The target was a bacterial phosphoribosylglycinamide formyltransferase, possibly just one domain of it.

Target sequence: MFNLYNIFMGIKEDIKILLVKENLSVPELAKRAGEFSGKKYTADGIYKKLNNRTMKYEEAQFLADVLGYKLEFVKK

Starting antibody Fv, numbered sequentially along each chain: VH: EVQLQQSGPDLVKPGASVKISCKTSGYTFTISVYHWVKQSHGKSLEWIGGINTKYGTVSYNQKFKDKATMTVDKSSSTGYMELRSLTSEDSAVYYCTRLIYPPGSKKKIVYWGQGTLVTVSS VL: DIQMTQTTSSLSASLGDRVTITCSASQGITDTLNWYQQKPDGTVKLLIYYASNLFSGVPSRFSGSGSGTDYSLTISNLEPEDIATYYCQQSFDSPRTFGGGTKLEIK

Computed backbone of the complex, before any changes:
């Protein structure tokens, strides 16, 4: 029987997959994000938003761009 | 080859405006950040702000918020900074720098322009 | 704002010397520190990023170290082309801030 609150795939998993593909850590992502934005980024802040599922779409889009990726909606 | 070229020196009167350009040589860029830096004669470097080239989003040093406006023209690969209401305190060399991570590369690229001298004279 | 302090504003050394330039931050910056070289003609180059990473094309006689609030740049074998002013700069928080610079001269 399927249990609906076990698992969903979201930006946490997507960002972690991109980090693995690029061989980068969350602390390294935070440093690059800070350099691209001129704003404060910390690894803890990124971890908290990913773990709590509270990251805004615009921030996820920015972090993907920092990693060299593009978020898009693709029509089936 | 990627190269940052800034517009030439300006001699301007108090109260005028100046717009400094910073051009990437001939290549279409994806994501990068232009930063602008001020250096008054004999002084340290001051960060003015940064602009994301894809989204046009800006971050200003609060000190320069009412003095500087940064823009980017994606079609010409050119960043701009306009300084308004010029006074003698604005006389300085202004640098642009650009941060890029090339596609398929983990290596950071940072270029500095040659600097643009702005002289405000009475 | 995070203040960056280079207490030595001017330094003289002989060719071949080992030179260390220091920089302190008013709070921890998690190694998010750059070192820049500005030549007398105004040309600026990145030397070191993230406190200790040598930027591409920079001679290996340059090295960076430190953590927390205290950082240093070392030149292990001073050469004539190293005559310049050296700036530290934090990129941890807005606004980005520079140290006052350390001017290096050859005796």
């Amino acid at each position: 029987m399927f249990n609906l609150y076990n698992i969903f795939m979201g930006i946490k998993e997507d960002i972690k997959i991109l980090l693995v593909k690029e061989n980068l850590s969350v602390p390294e992502l935070a440093k690059r994000a800070g350099e691209f934005s001129g704003k404060k980024y910390t690894a803890d802040g990124i971890y908290k938003k990913l773990n709590n599922r509270t990251m805004k779409y615009e921030e996820a889009q920015f972090l993907a761009d920092v990693l060299g990726y593009k978020l898009e909606f693709v029509k089936k | 080859e990627v190269q940052l070229q800034q517009s030439g020196p300006d001699l301007v009167k108090p109260g005028a405006s100046v717009k400094i350009s910073c051009k990437t040589s001939g290549y279409t860029f994806t994501i990068s950040v232009y930063h602008w830096v001020k250096q008054s004669h004999g002084k340290s470097l001051e960060w003015i702000g940064g602009i994301n080239t894809k989204y046009g989003t800006v971050s200003y040093n609060q000190k320069f918020k009412d003095k500087a406006t940064m823009t980017v023209d994606k079609s010409s690969s050119t960043g701009y900074m306009e300084l308004r209401s010029l006074t003698s305190e604005d006389s300085a060399v202004y640098y642009c720098t650009r941060l890029i991570y090339p596609p398929g590369s983990k290596k950071k690229i940072v270029y500095w322009g040659q600097g643009t001298l702005v002289t405000v004279s009475s | 704002d995070i203040q960056m302090t280079q207490t030595t504003s001017s330094l003289s050394a002989s060719l071949g010397d080992r030179v260390t330039i220091t920089c302190s931050a008013s709070q921890g910056i998690t190694d998010t520190l750059n070192w820049y070289q500005q030549k007398p003609d105004g040309t600026v180059k990145l030397l070191i990023y993230y406190a200790s990473n040598l930027f591409s094309g920079v001679p290996s006689r340059f090295s960076g170290s430190g953590s927390g609030t205290d950082y240093s740049l070392t030149i292990s074998n001073l050469e004539p082309e190293d005559i310049a002013t050296y700036y530290c700069q934090q990129s941890f928080d807005s606004p980005r801030t520079f140290g006052g610079g350390t001017k290096l001269e050859i005796k």

Every structure and binding outcome here came from computation, with no experimental measurement behind it.

## Light-chain T30E

Given light-chain T30E, the model expected essentially unaltered binding. This CDR-L1 threonine only grazed target K31, and the glutamate did the same, so an acid near that lysine yielded no salt bridge. Elsewhere, heavy-chain K106 picked up contact with target N23. The starting design remained the template, the best design so far, on which the next variant was built.

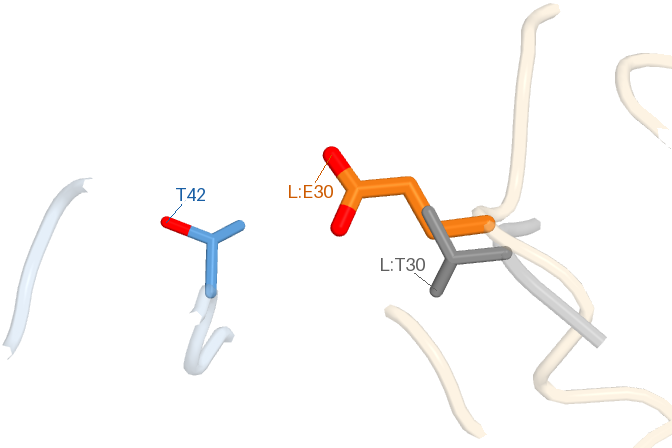
Light-chain T30E is shown near target T42, with the old side chain in gray, the new one in orange and target residues in blue. Dashes in these pictures mark polar contacts in a single prediction; the description keeps to bonds found in a majority of the models.

## Light-chain D93W

Light-chain D93W appeared to have little effect on predicted binding. In CDR-L3, aspartate and tryptophan both rested against target K40, while neighboring light-chain F92 lost its contact with that lysine. An aromatic ring can lie along a lysine's hydrocarbon stem, but here one contact may simply have replaced another. We kept the aspartate.

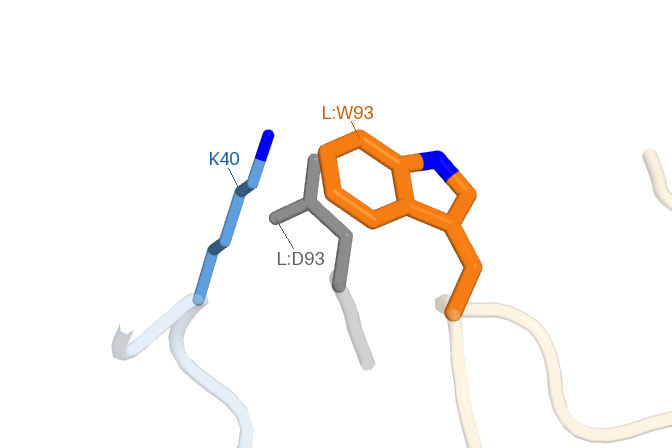
Light-chain D93W is shown with target K40.

## Heavy-chain L99R and light-chain F92W

For heavy-chain L99R with light-chain F92W, the computed verdict was weaker binding. The CDR-H3 leucine had packed against target E35 and F36, and the CDR-L3 phenylalanine against target K40 and T42. The variant could not be placed reliably, leaving no new contacts to inspect. A charge in a greasy spot or an oversized ring could each have been responsible, and neither change was kept.

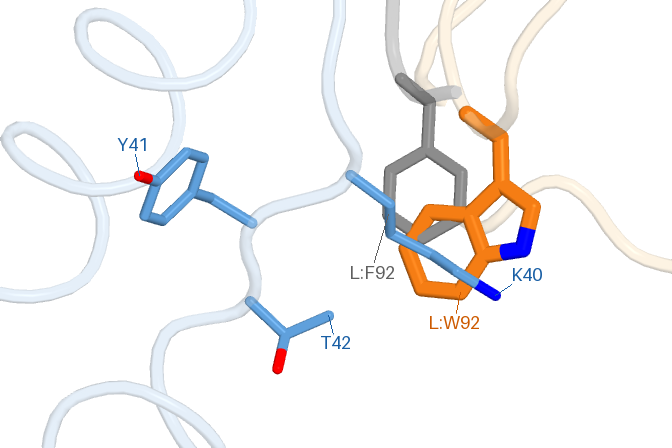
Light-chain F92W is shown with target K40, Y41 and T42.

## Heavy-chain S59T and light-chain F92I

Next to the template, the variant with heavy-chain S59T and light-chain F92I was predicted to bind about equally well. In CDR-H2, the serine had skimmed target S37, G38 and K39, whereas threonine hydrogen-bonded to the S37 backbone and packed on G38. On the light chain, isoleucine gave up the phenylalanine's packing on target K40 and T42, only brushing K40, and the T30 backbone gained a hydrogen bond to target K31. Gains and losses may have cancelled, and the template stayed as it was.

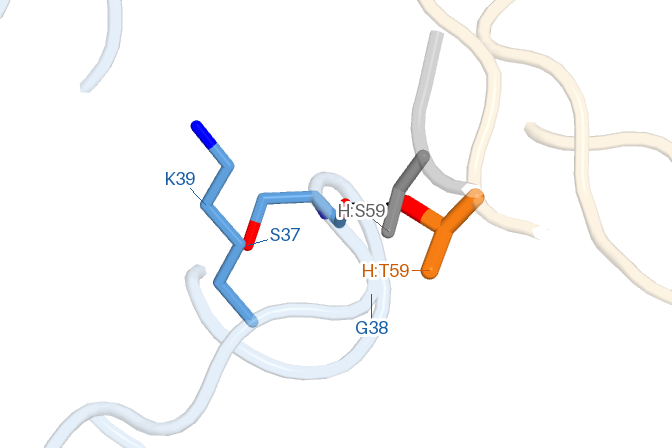
Heavy-chain S59T is shown with target S37, G38 and K39.

## Heavy-chain Y101L

Checked in silico, heavy-chain Y101L looked like an upgrade. The CDR-H3 tyrosine had packed on target R32 and F36. Leucine kept both, added target E35, and hydrogen-bonded through its backbone to R32. The backbones of heavy-chain P102 and K107 also bonded to that arginine, and heavy-chain K106 reached target E28.

Some packing was lost, between heavy-chain L99 and target F36 and between light-chain Y50 and target E35. Still, the smaller hydrophobic side chain seemed to let the loop settle against the target helix, and this variant became the template.

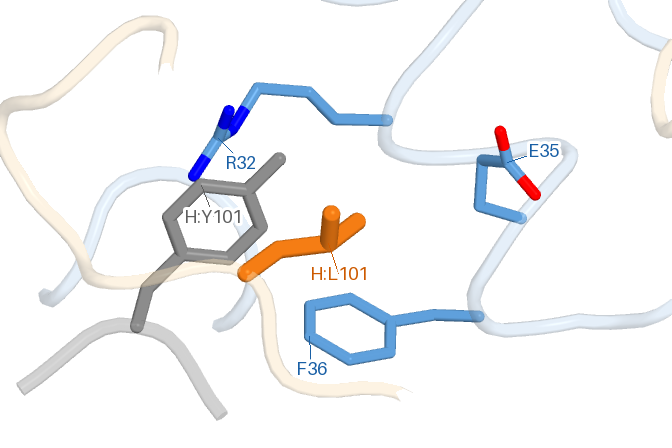
Heavy-chain Y101L is shown with target R32, E35 and F36.

## Light-chain T30I/Y50F

Given light-chain T30I/Y50F, the model expected diminished binding. The T30 backbone had hydrogen-bonded to target K31, and Y50, in CDR-L2, had lightly touched target K31, R32 and E35. No dependable pose emerged. Both changes removed a hydroxyl beside a charged surface, which could explain the loss, but we could not separate their effects. Neither went forward.

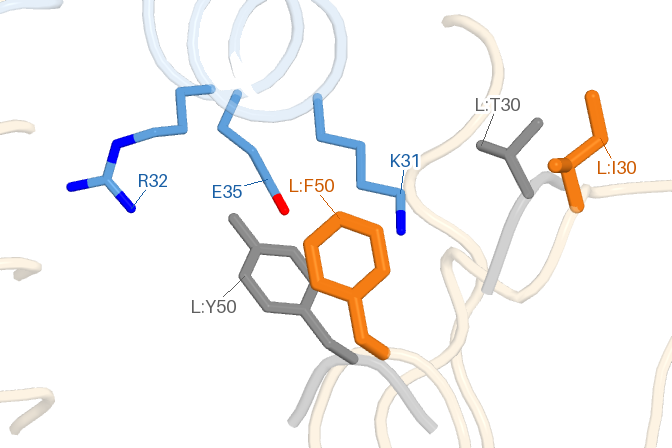
Light-chain T30I/Y50F is laid onto the earlier design's pose, with target K31, R32 and E35.

## Heavy-chain K108L

Heavy-chain K108L appeared to impair predicted binding severely. This CDR-H3 lysine had both packed against target E35 and formed a salt bridge with it. With leucine, the model could not settle on a complex. Leucine offers hydrocarbon but no charge, so the likely problem was a glutamate deprived of its partner. The lysine stayed.

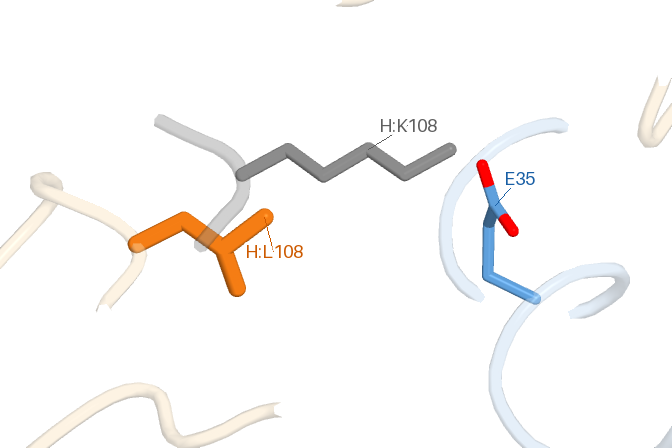
Heavy-chain K108L is laid onto the earlier design's pose, with target E35.

## Light-chain Y50I

For light-chain Y50I, the computed verdict was much weaker binding. The tyrosine's glancing contacts with target K31, R32 and E35 hardly explained so large a drop, and the variant's pose was too uncertain to help. Both variants that replaced this tyrosine had lost ground, suggesting that a ring with a polar tip suited the charged patch or supported nearby loops. We retained it.

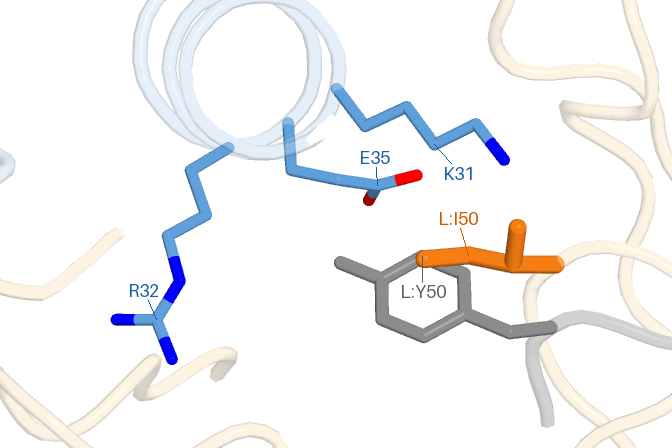
Light-chain Y50I is shown with target K31, R32 and E35.

## Heavy-chain G104Y

Next to the template, heavy-chain G104Y was predicted to bind worse. The glycine, within CDR-H3, had made only faint contact with target E22 and L67, and the tyrosine variant had no trustworthy pose. Glycine fits tight spaces and allows unusual backbone angles, so a large ring may have crowded the target or distorted the loop. The change was dropped.

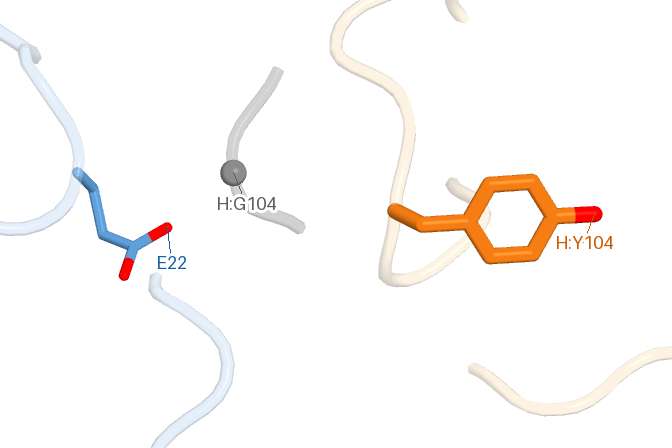
Heavy-chain G104Y is laid onto the earlier design's pose, with target E22.

## Heavy-chain Y55R

Checked in silico, heavy-chain Y55R looked like a downgrade. The CDR-H2 tyrosine had packed on target F62 and D65 and hydrogen-bonded to D65. Arginine could in principle pair with that aspartate, but no convincing arrangement appeared. Perhaps the site needed ring packing and a hydroxyl together, especially with heavy-chain K54 already supplying a positive charge. The template kept its tyrosine.

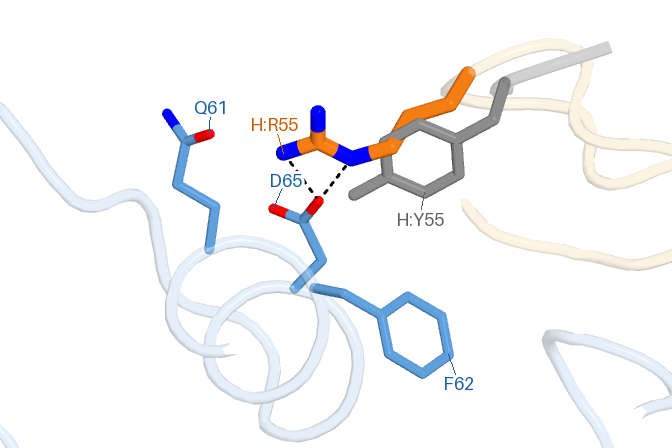
Heavy-chain Y55R is shown with target Q61, F62 and D65.

## Heavy-chain N52H

Given heavy-chain N52H, the model expected binding to stay about the same. The CDR-H2 asparagine had hydrogen-bonded to the backbone of target F36, while histidine packed against that residue instead. Trading a polar contact for ring packing seemed an even exchange, and the asparagine remained.

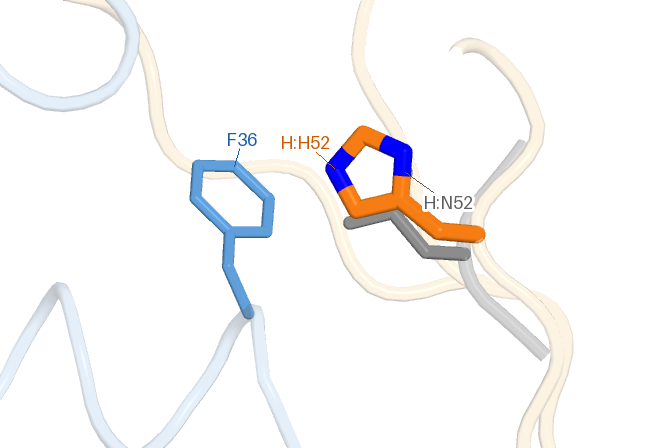
Heavy-chain N52H is shown with target F36.

## Heavy-chain I31M/S105T

Heavy-chain I31M/S105T appeared to improve predicted binding greatly. In CDR-H1, isoleucine had packed on target F36 alone, but methionine reached F36, F62, D65 and V66. A long, flexible, unbranched side chain plausibly suited this mostly hydrophobic patch between helices. In CDR-H3, threonine preserved the serine's backbone hydrogen bond to target R32.

The new contacts pointed toward methionine, but neither change was tested alone, so the credit belonged to the pair. Both entered the template.

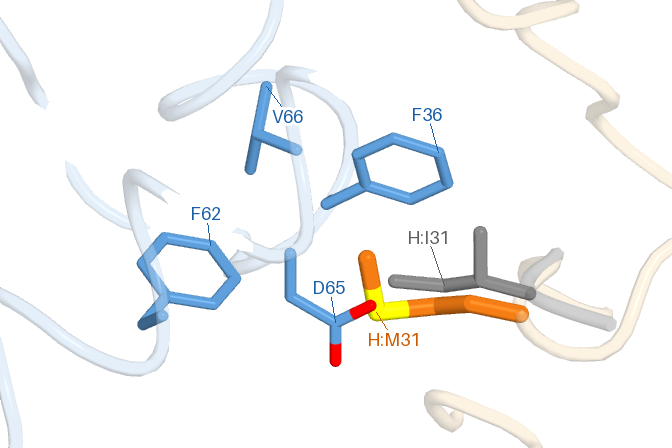
Heavy-chain I31M is shown with target F36, F62, D65 and V66.

## Heavy-chain V33I

For heavy-chain V33I, the computed verdict was stronger binding. The CDR-H1 valine had packed on target F36, and isoleucine extended that contact to S37. Heavy-chain H35 gained a hydrogen bond to the backbone of target E35, and heavy-chain S59 packed on target G38 and bonded to its backbone.

In exchange, heavy-chain M31 lost target V66, and heavy-chain L101 lost its packing and hydrogen bond with target R32. The extra carbon may have seated the antibody more snugly at the end of the helix. This variant became the template.

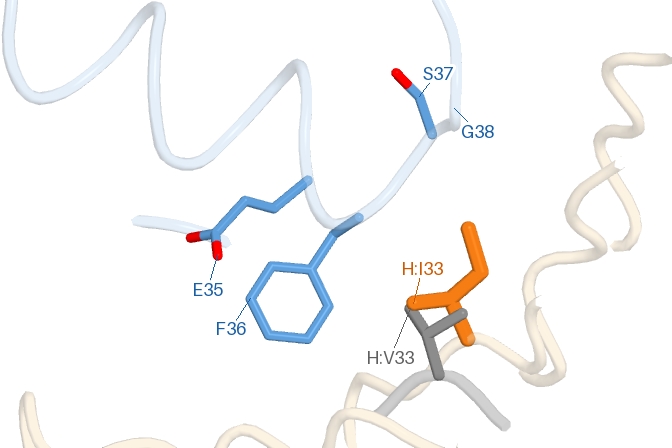
Heavy-chain V33I is shown with target E35, F36, S37 and G38.

## Heavy-chain L101F and light-chain R96E

Next to the template, the variant with heavy-chain L101F and light-chain R96E was predicted to bind far worse. The CDR-L3 arginine had packed on target G38 and hydrogen-bonded to the backbones of target G34, G38 and K39. Glutamate held no lasting contact. On the heavy chain, leucine had touched target F36 and V66, while phenylalanine touched R32, E35 and F36.

Heavy-chain G104 and T105 gained backbone hydrogen bonds, but the bonds from heavy-chain H35 and S59 disappeared. Backbone carbonyls at a helix end welcome a positive hydrogen-bond donor, making the charge reversal a natural suspect. Yet leucine had also outperformed an aromatic residue at heavy-chain 101 before, so either change could have hurt. Both were discarded.

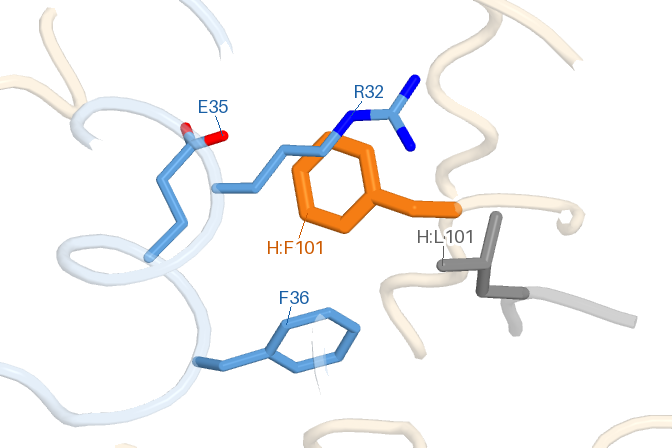
Heavy-chain L101F is shown with target R32, E35 and F36, with the old binder laid onto the new pose.

## Heavy-chain I100H

Checked in silico, heavy-chain I100H looked like a step down. Both side chains at this CDR-H3 position only brushed target F36, so direct contact explained little. Around it, heavy-chain L99 lost target F36, heavy-chain L101 traded target V66 for R32, and heavy-chain H35 lost its bond to target E35. Heavy-chain M31 and S59 gained some packing. Isoleucine may have been bracing the loop, and it stayed.

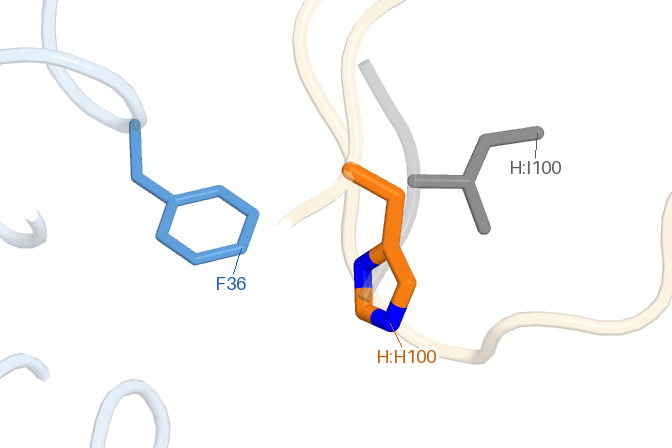
Heavy-chain I100H is shown with target F36.

## Heavy-chain S32L

Given heavy-chain S32L, the model expected sharply diminished binding. Neither serine nor leucine did more than graze target F36, but the pose shifted. Heavy-chain M31 exchanged target F62 for V66, heavy-chain I33 lost target S37, and heavy-chain H35 lost its bond to target E35. Extra bulk in CDR-H1 probably displaced those neighbors, and the change was not kept.

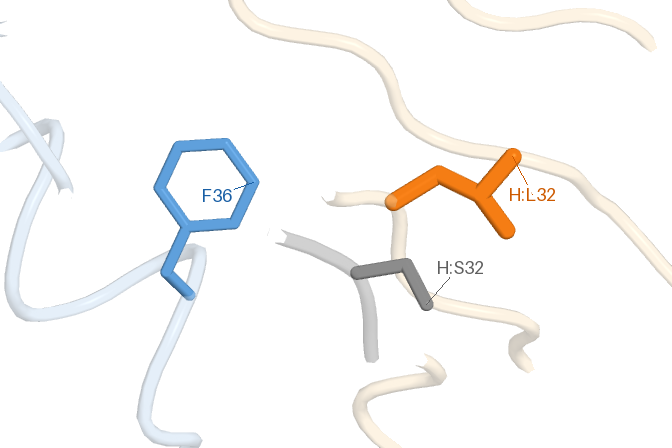
Heavy-chain S32L is shown with target F36.

## What the predictions favored

The best design carried heavy-chain I31M/V33I/Y101L/S105T and an unchanged light chain. It had a confidently modelled interface and was predicted to bind far better than the start.

Final sequence: VH: EVQLQQSGPDLVKPGASVKISCKTSGYTFTMSIYHWVKQSHGKSLEWIGGINTKYGTVSYNQKFKDKATMTVDKSSSTGYMELRSLTSEDSAVYYCTRLILPPGTKKKIVYWGQGTLVTVSS VL: DIQMTQTTSSLSASLGDRVTITCSASQGITDTLNWYQQKPDGTVKLLIYYASNLFSGVPSRFSGSGSGTDYSLTISNLEPEDIATYYCQQSFDSPRTFGGGTKLEIK

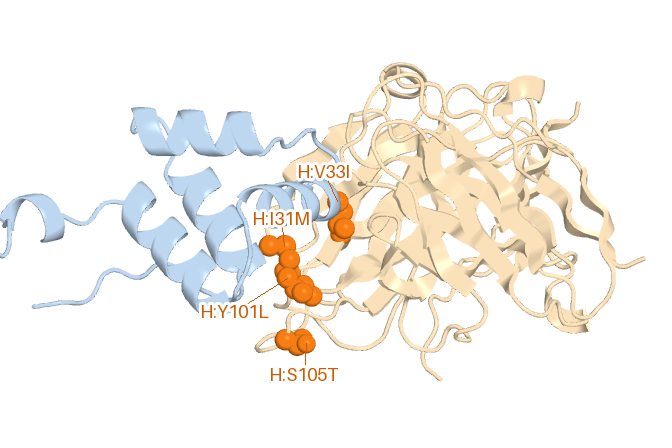
The whole final complex is shown with the target in pale blue, the binder in pale orange and side chains that differ from the start as orange spheres.

Around target F36, F62 and V66, the predictions favored non-aromatic hydrophobic side chains: heavy-chain M31, I33, L99 and L101. For target E35, they favored the positive charge of heavy-chain K108, alongside light-chain Y50, which hydrogen-bonded to E35 in the final model. Target D65 was met by the charge of heavy-chain K54 and the ring and hydroxyl of heavy-chain Y55.

The exposed target backbone from G34 to K39 took hydrogen-bonding partners, namely heavy-chain H35, N52 and S59 and light-chain R96. At the edges, heavy-chain K106 held target E22 and R32, while light-chain F92 and D93 met target K40 and tolerated some substitution.

The predictions argued against bulk at heavy-chain 32 or 104, histidine at heavy-chain 100, and replacing heavy-chain K108 or either interface tyrosine. Arginine at heavy-chain 99 and glutamate at light-chain 96 also looked unfavorable, though each was tested only with another change. Overall, the modelled target preferred modest hydrophobic adjustments around F36, with the surrounding charge pairs and backbone hydrogen bonds preserved.